# Fitting a minibinder to the helices of YlqD

The helical site on cyanobacterial YlqD poses a mixed chemical problem: leucines and valines lie among glutamines and charged residues. A binder must cover the greasy parts while accommodating polar groups that would otherwise face water.

Target sequence: MTDGHPLTIKRTITVRAVVTPRWKEDAERELSAAVSNSDQQLAQLEQEGQQLVSEIRRQSLNPLDPRVQEQVGSVQQQVASKRSELEEQKRTLLEQQRQVRELVFEQIVDQGQIEGTCKIRVGDNLVQKLQVAVLVRDGVIESIEGGETTAPETTTSESISL

Starting 78-residue minibinder: MKFSFSSSARFFRAVVKALIKELKKARDKGKPDPGDILIAIFSIYIASLDDDDGRGLYDAVKNPKDPDDLLEKLKKLL

Predicted starting complex, target first:
């Protein structure tokens, strides 16, 4: 009846998904949209950089002025640095697309974490209360693991790969 | 698939604050160089590429009429 005075704390919940045909279709669509957005950002970056360099030179009476050359160089360096960053991000997206295509149906993958709350009290196994995962198939929760009270020792080390 | 959110909004705000500080400093010394103003706005654009809402933020500050207008626009981002 009495479990002491509970405290409410935040906890993260691991979301895992079953790889299904619908899951792959959704993942491919999301990744394709991200790749398209990345290409659009790269194109805009080049255009904005070229327009800025042209404007800096147009405002100067002497394009060989060391200050103008320094300003142009600063822009070009910023473009090159950001282009390299965006290209690396795109390579990561393309690798994720390859990985999605290679996943085996019914395989379980991590999809992220969401935040929730739980109540803790004297006697609880804190690790078990904080280690909570949901398994989702096509949007429907199939199972929820963890979050049990400490009355029985139910912590398990079953092979859930991360 | 990832459900994480980006921390780029904190970085973007730091960039905006730094630019406000430099613009105030340049204004206290007289006329800011037009090329330096253009580069400052471009730095906002570069920072905006890391933020899902960043294009709207860049659009809010691009094409200022003068340095005082830019400063006012930057303050509104905070």
């Amino acid at each position: 009846m009495t479990d002491g005075h509970p405290l409410t704390i935040k906890r993260t919940i691991t979301v895992r998904a079953v790889v299904t045909p619908r899951w792959k279709e959704d993942a491919e669509r999301e990744l394709s949209a991200a790749v398209s957005n990345s290409d659009q950002q790269l194109a805009q970056l080049e255009q904005e950089g070229q327009q800025l360099v042209s404007e800096i030179r147009r405002q100067s009476l002497n394009p060989l002025d060391p200050r103008v050359q320094e300003q142009v160089g600063s822009v070009q360096q910023q473009v090159a640095s950001k282009r390299s960053e965006l290209e690396e991000q795109k390579r990561t997206l393309l690798e994720q697309q390859r990985q999605v295509r290679e996943l085996v149906f019914e395989q379980i993958v991590d999809q992220g974490q969401i935040e929730g709350t739980c109540k803790i009290r004297v006697g609880d196994n804190l690790v078990q209360k904080l280690q909570v995962a949901v398994l989702v198939r096509d949007g429907v929760i199939e199972s929820i693991e963890g979050g049990e009270t400490t009355a029985p020792e139910t912590t398990t080390s079953e092979s859930i790969s991360l | 698939m990832k459900f994480s959110f980006s921390s780029s909004a904190r970085f973007f705000r730091a960039v905006v604050k730094a630019l406000i500080k430099e613009l105030k400093k340049a204004r206290d010394k007289g006329k800011p160089d037009p090329g330096d103003i253009l580069i400052a706005i471009f730095s906002i654009y570069i920072a905006s590429l890391d933020d899902d809402d960043g294009r709207g933020l860049y659009d809010a500050v691009k094409n200022p009429k003068d340095p005082d207008d830019l400063l006012e626009k930057l303050k509104k981002l905070l």

All structures and outcomes here are a model's predictions, plausible but unmeasured. Each design mutates the working design, the best so far. YlqD's residues are marked "target"; all others are the binder's.

## 1. I39V and P64E

Problem: I39, on helix 2, packs against target I56, Q71 and V75; loop residue P64 has no steady contact. What do I39V and P64E do?

Solution: They bring a predicted gain and enter the working design. V39 keeps only target Q71, E64 makes no steady contact, and D33 now meets target R67. The smaller valine may let the binder settle more comfortably.

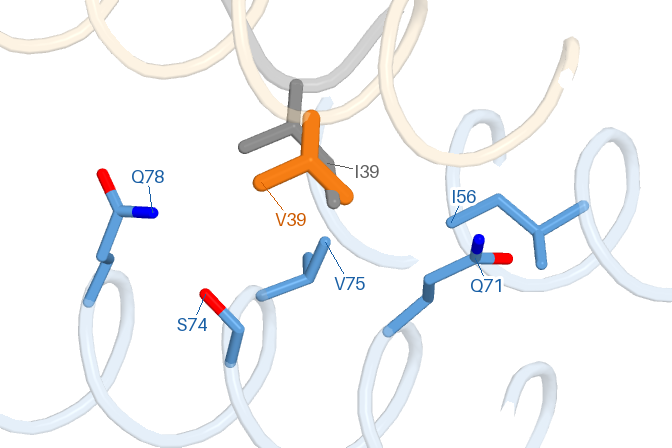
I39V, with the old side chain gray, the new orange, and target residues, including I56, Q71 and V75, blue. Throughout, dashed lines are the polar contacts of just the one model drawn; some don't hold up in repeat predictions, and the text doesn't count them.

## 2. S43K and K65E

Problem: S43, on helix 2, hydrogen-bonds to target Q78, and loop residue K65 salt-bridges target E55. How do S43K and K65E fare?

Solution: The pair is predicted to destabilize the complex. K43 merely rests against target Q78, and E65 loses the bridge. Either missing bond could be responsible.

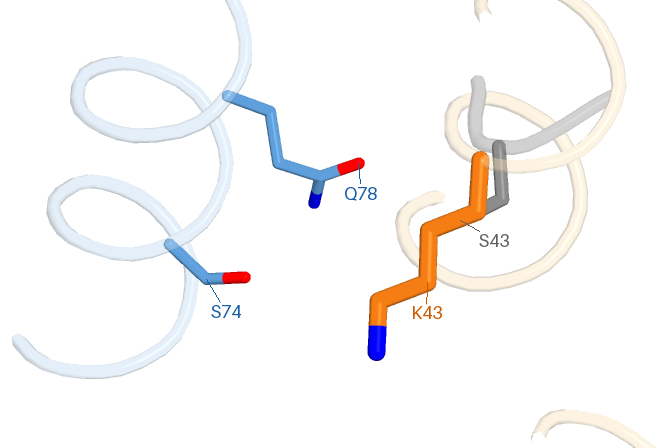
S43K beside target S74 and Q78.

## 3. Y45L and L49N

Problem: On helix 2, Y45 touches target L45 and E48 and hydrogen-bonds to the target backbone, while L49 contacts target K82. What follows from Y45L and L49N?

Solution: A large predicted loss. The new leucine reaches only target E48; N49 hydrogen-bonds to target K82, which loses its salt bridge with D50. A new bridge from R55 to target E48 apparently cannot compensate.

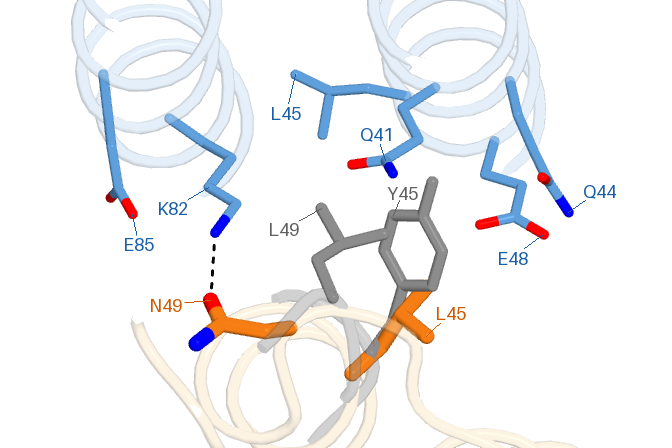
Y45L and L49N near target L45, E48 and K82.

## 4. L38R and Y58F

Problem: L38, on helix 2, lies against target L52, E55 and I56; Y58, on helix 3, hydrogen-bonds to target E48. Do L38R and Y58F matter?

Solution: Predicted binding is about level, so neither is kept. R38 touches target L52 and bridges to target E55, perhaps offsetting the bond lost with the tyrosine hydroxyl.

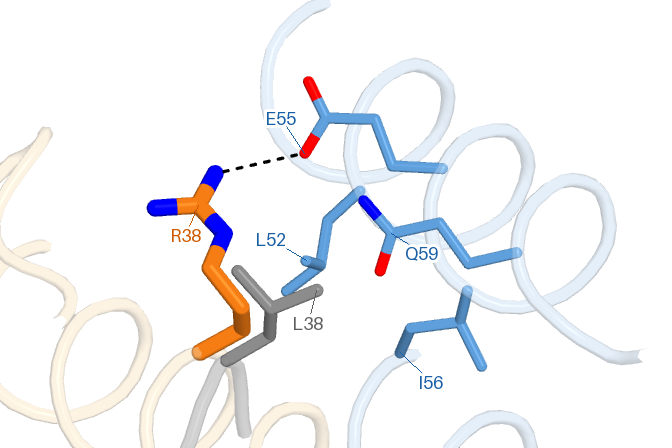
L38R beside target L52, E55 and I56.

## 5. L49M and K65R

Problem: L49 touches target K82, and K65 pairs with target E55. What about L49M and K65R?

Solution: This design is more likely to bind, by the model, and becomes the working design. R65 preserves the bridge. M49 spans target Q41, L45 and K82, its backbone hydrogen-bonding to that glutamine, so methionine's longer reach is a plausible cause.

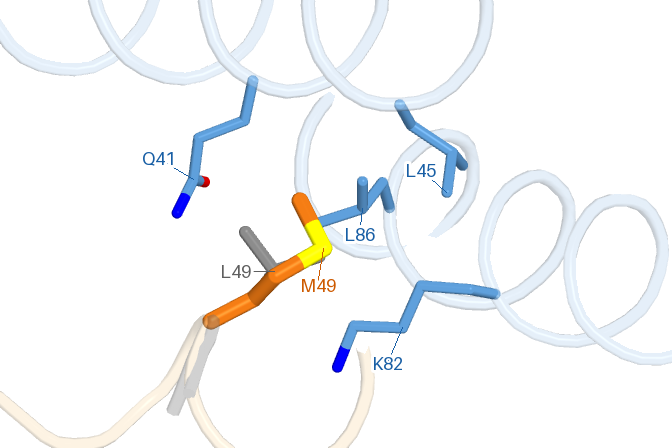
L49M among target Q41, L45 and K82.

## 6. G35D and V39L

Problem: G35, on helix 2, grazes target I56, Q59 and Q71, and V39 touches that same Q71. What happens with G35D and V39L?

Solution: The result is a predicted loss. Both new side chains contact target Q71, but D33 and D36 lose their hydrogen bonds to it, as does S43 with target Q78. Added bulk probably disturbs this polar network.

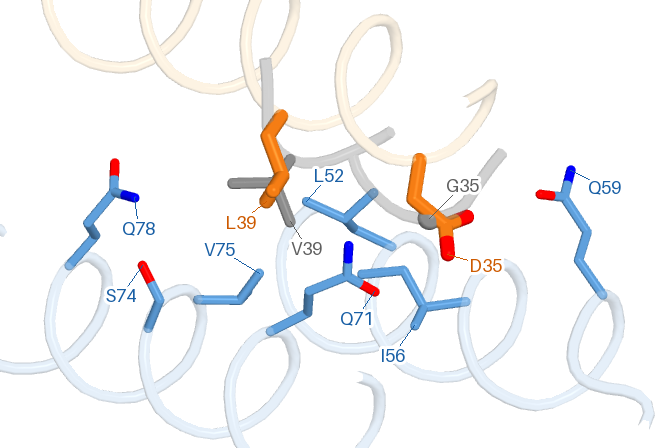
G35D and V39L near target I56, Q71 and Q78.

## 7. F42D and Y45H

Problem: F42, on helix 2, nestles among target E48, G49, L52, V75, Q78 and V79; Y45 bonds to the backbone of target Q44. How do F42D and Y45H compare?

Solution: They are predicted to destabilize the complex severely. D42 retains only target L52, V75 and Q78, while H45 hydrogen-bonds to target E48. Placing a carboxylate in a greasy patch is probably costly.

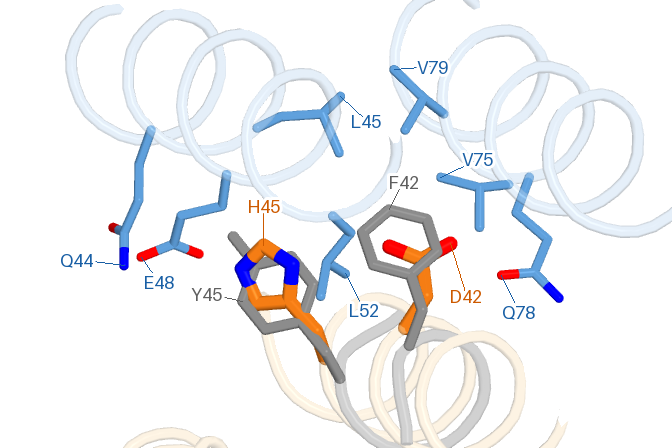
F42D and Y45H with target E48, L52, V75 and V79.

## 8. L38M and R65G

Problem: L38 covers target L52, E55 and I56, and R65 bridges to that glutamate. Where do L38M and R65G lead?

Solution: To a predicted loss. M38 adds contact with target Q59, but G65 cannot form the bridge, and Y45 loses its bond to the target backbone. These losses seem to outweigh the extra packing.

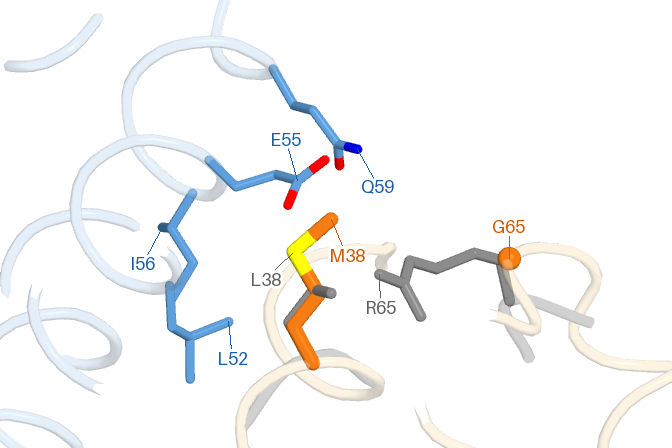
L38M and R65G near target L52, E55 and Q59.

## 9. V39H and D50N

Problem: V39 contacts target Q71; D50, on helix 2, pairs with target K82 but sits near the like-charged target E85. What do V39H and D50N change?

Solution: Binding becomes far less likely, by the model. H39 hydrogen-bonds to target S74 and Q78, while N50 gives up the bridge. The new bonds may not repay the cost of fitting a bulky polar ring.

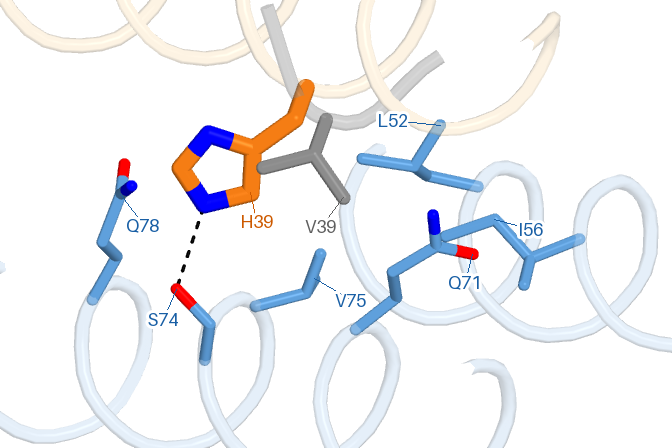
V39H beside target Q71, S74 and Q78.

## 10. R55L and Y58E

Problem: On helix 3, R55 brushes target Q44 and Y58 bonds to target E48. What comes of R55L and Y58E?

Solution: The predicted loss is large. Neither new residue holds a steady contact, and Y45 loses target L45 and its bond to the target backbone. Repulsion between E58 and target E48 may contribute.

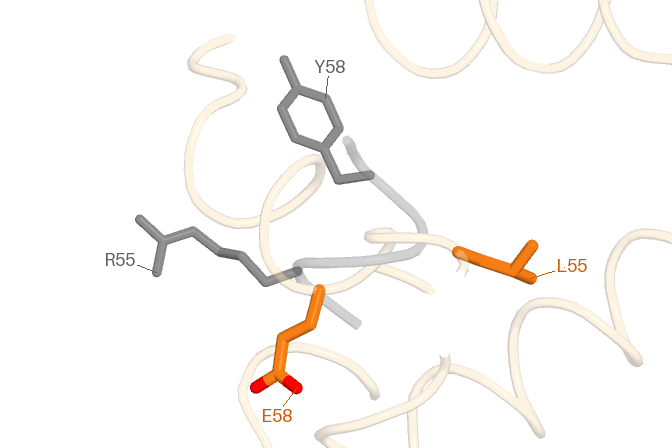
R55L and Y58E, with the earlier binder superimposed on the new pose.

## 11. V39D and D68K

Problem: V39 rests on target Q71, while D68, on helix 4, has no steady target partner. How do V39D and D68K fare?

Solution: They are predicted to destabilize the complex sharply. D39 hydrogen-bonds to target S74 and Q78, as histidine did. Stripping water from a charge here probably costs more than those bonds return.

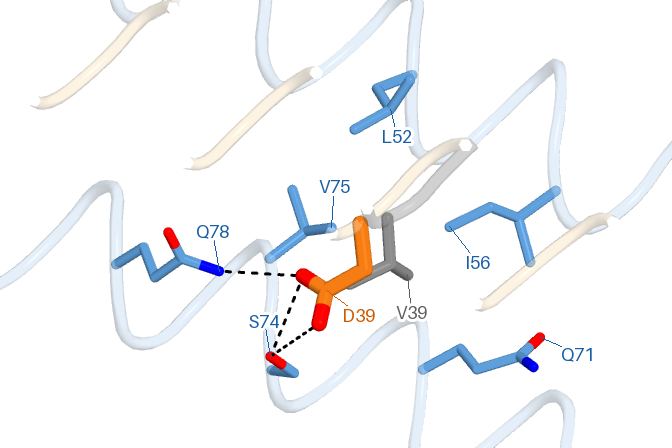
V39D near target S74, V75 and Q78.

## 12. I46M and M49L

Problem: I46, on helix 2, touches target K82; M49 reaches target Q41, L45 and K82. What if I46M and M49L relocate the methionine?

Solution: The design is less likely to bind, by the model. M46 adds target L45 and Q78, but L49 keeps only target K82 and S43 loses its hydrogen bond. Methionine appears more useful at 49.

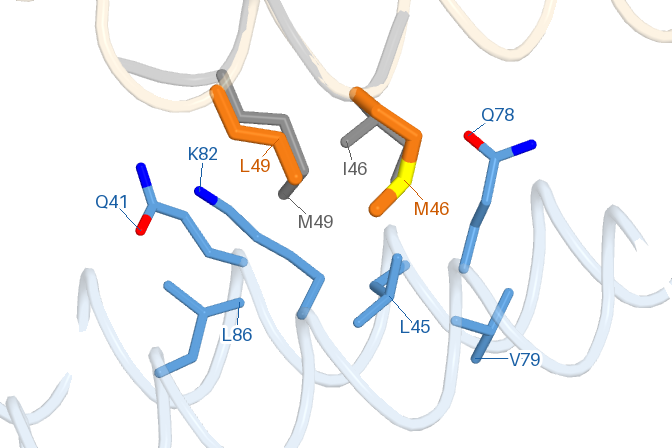
I46M and M49L among target Q41, L45, Q78 and K82.

## 13. L38R and Y45F

Problem: L38 meets target L52, E55 and I56, and Y45 bonds to the target backbone. What results from L38R and Y45F?

Solution: Little predicted change, and the working design stays. R38 takes over the bridge to target E55 from R65. F45 packs against target Q44, L45 and E48, suggesting that the ring matters more than the hydroxyl.

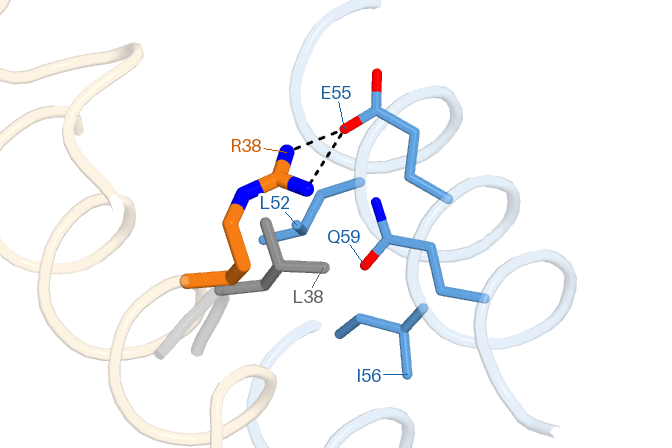
L38R with target L52, E55 and Q59.

## 14. D33Q and L38F

Problem: Loop residue D33 salt-bridges target R67 and hydrogen-bonds to target Q71; L38 touches target L52, E55 and I56. What do D33Q and L38F bring?

Solution: A predicted loss. Q33 keeps the hydrogen bond without the bridge, F38 adds target Q59, and R65 no longer pairs with target E55. The missing charge pairs are a likely cause.

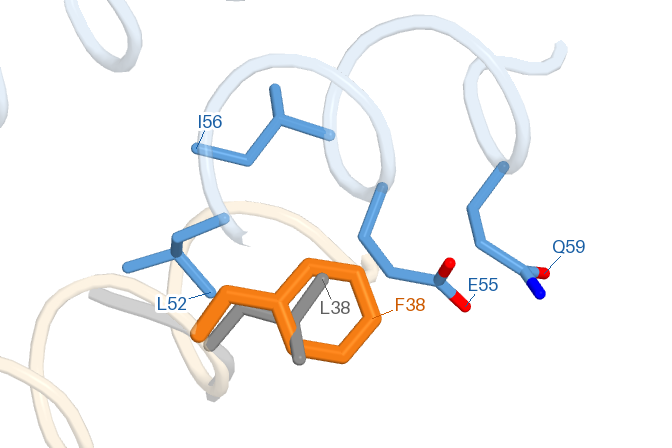
L38F beside target L52, E55, I56 and Q59.

## 15. Y45D and R55S

Problem: Y45 lies across target L45 and E48, and R55 skims target Q44. How does the complex respond to Y45D and R55S?

Solution: The mutations are predicted to destabilize it. D45 loses the ring's packing and probably repels nearby target E48, which also loses its bond with Y58. S55 has no steady contact.

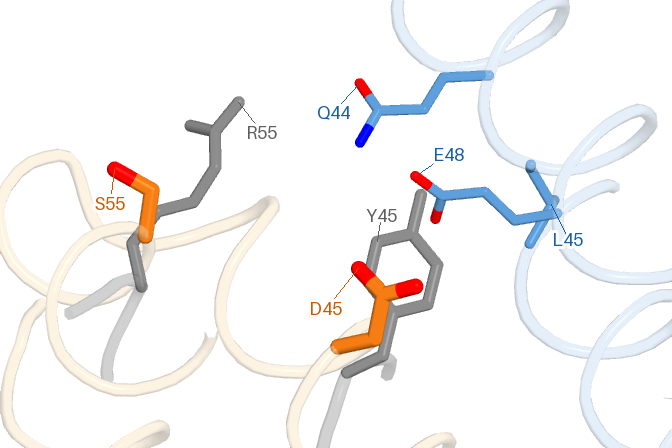
Y45D and R55S near target Q44, L45 and E48.

## 16. P34D and D50L

Problem: P34, on helix 2, grazes target Q59, and D50 pairs with target K82. What is the effect of P34D and D50L?

Solution: By the model, binding is less likely. D34 packs against target Q59 and L50 against target L86, apparently too little to replace the salt bridge or proline's rigidity.

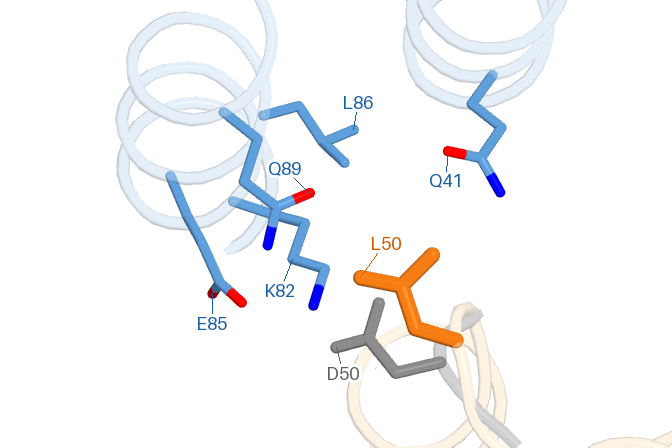
D50L among target K82, E85 and L86.

## 17. L57V and L77V

Problem: Neither L57, on helix 3, nor L77, on helix 4, steadily touches the target. Do L57V and L77V matter?

Solution: They are predicted to stabilize the complex, and both join the working design. Neither valine makes a steady target contact, so the contacts do not explain the gain.

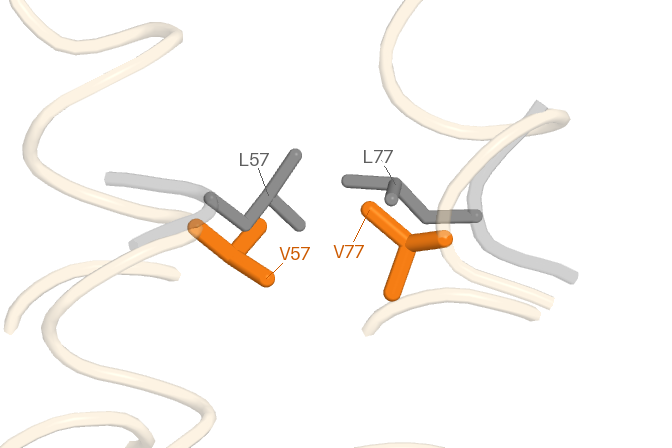
L57V and L77V in the binder.

## 18. S43Q and Y45F

Problem: S43 hydrogen-bonds to target Q78, and Y45 to the backbone of target Q44 and L45. What happens with S43Q and Y45F?

Solution: The prediction is essentially unchanged, and neither is kept. Those bonds vanish, but F45 still covers target L45 and E48, and Y58 adds packing against that glutamate, which may compensate.

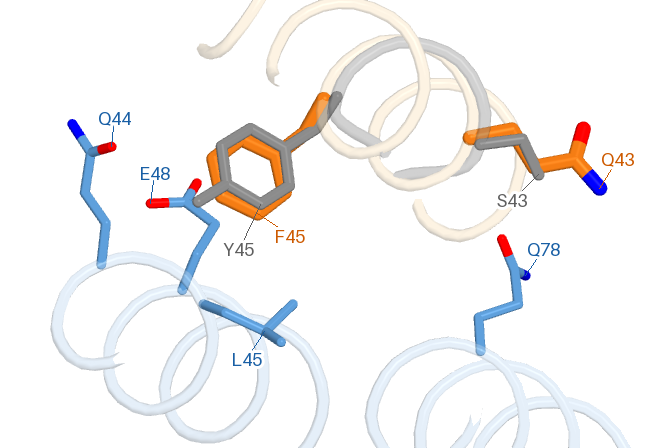
S43Q and Y45F with target Q44, L45, E48 and Q78.

## What YlqD wants from a binder

Design 17 is the best overall, a large predicted gain over the start with a confidently modelled interface. It carries I39V, L49M, L57V, P64E, K65R and L77V.

Final sequence: MKFSFSSSARFFRAVVKALIKELKKARDKGKPDPGDILVAIFSIYIASMDDDDGRGVYDAVKNERDPDDLLEKLKKVL

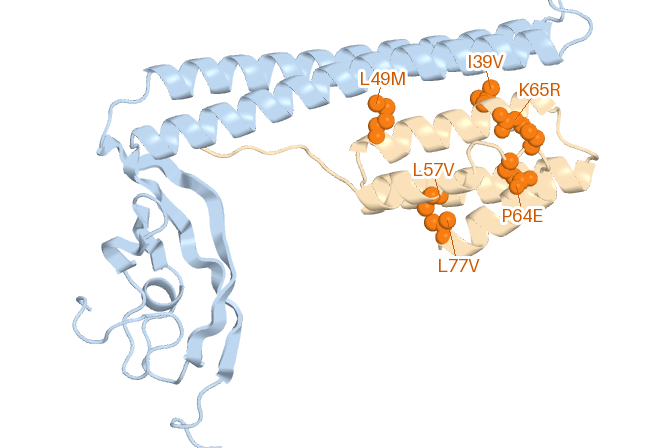
The final complex, with the target pale blue, the binder pale orange and side chains changed from the start as orange spheres.

Mutations come in pairs here, so individual preferences are inferences. The predictions favor a nonpolar face on helix 2: F42 against target L52, V75 and V79, tyrosine or phenylalanine at 45, a small valine at 39, and methionine at 49 reaching target Q41 and L45. Position 38 accepts leucine or arginine.

Around that face, they favor complementary partners: D33 for target R67, D50 for target K82, a positive side chain for target E55, and hydrogen bonds from D33 and D36 to target Q71. They disfavor acids at 42, 45 or 58 near target E48, bulky or polar residues at 39, and trading salt bridges for extra packing.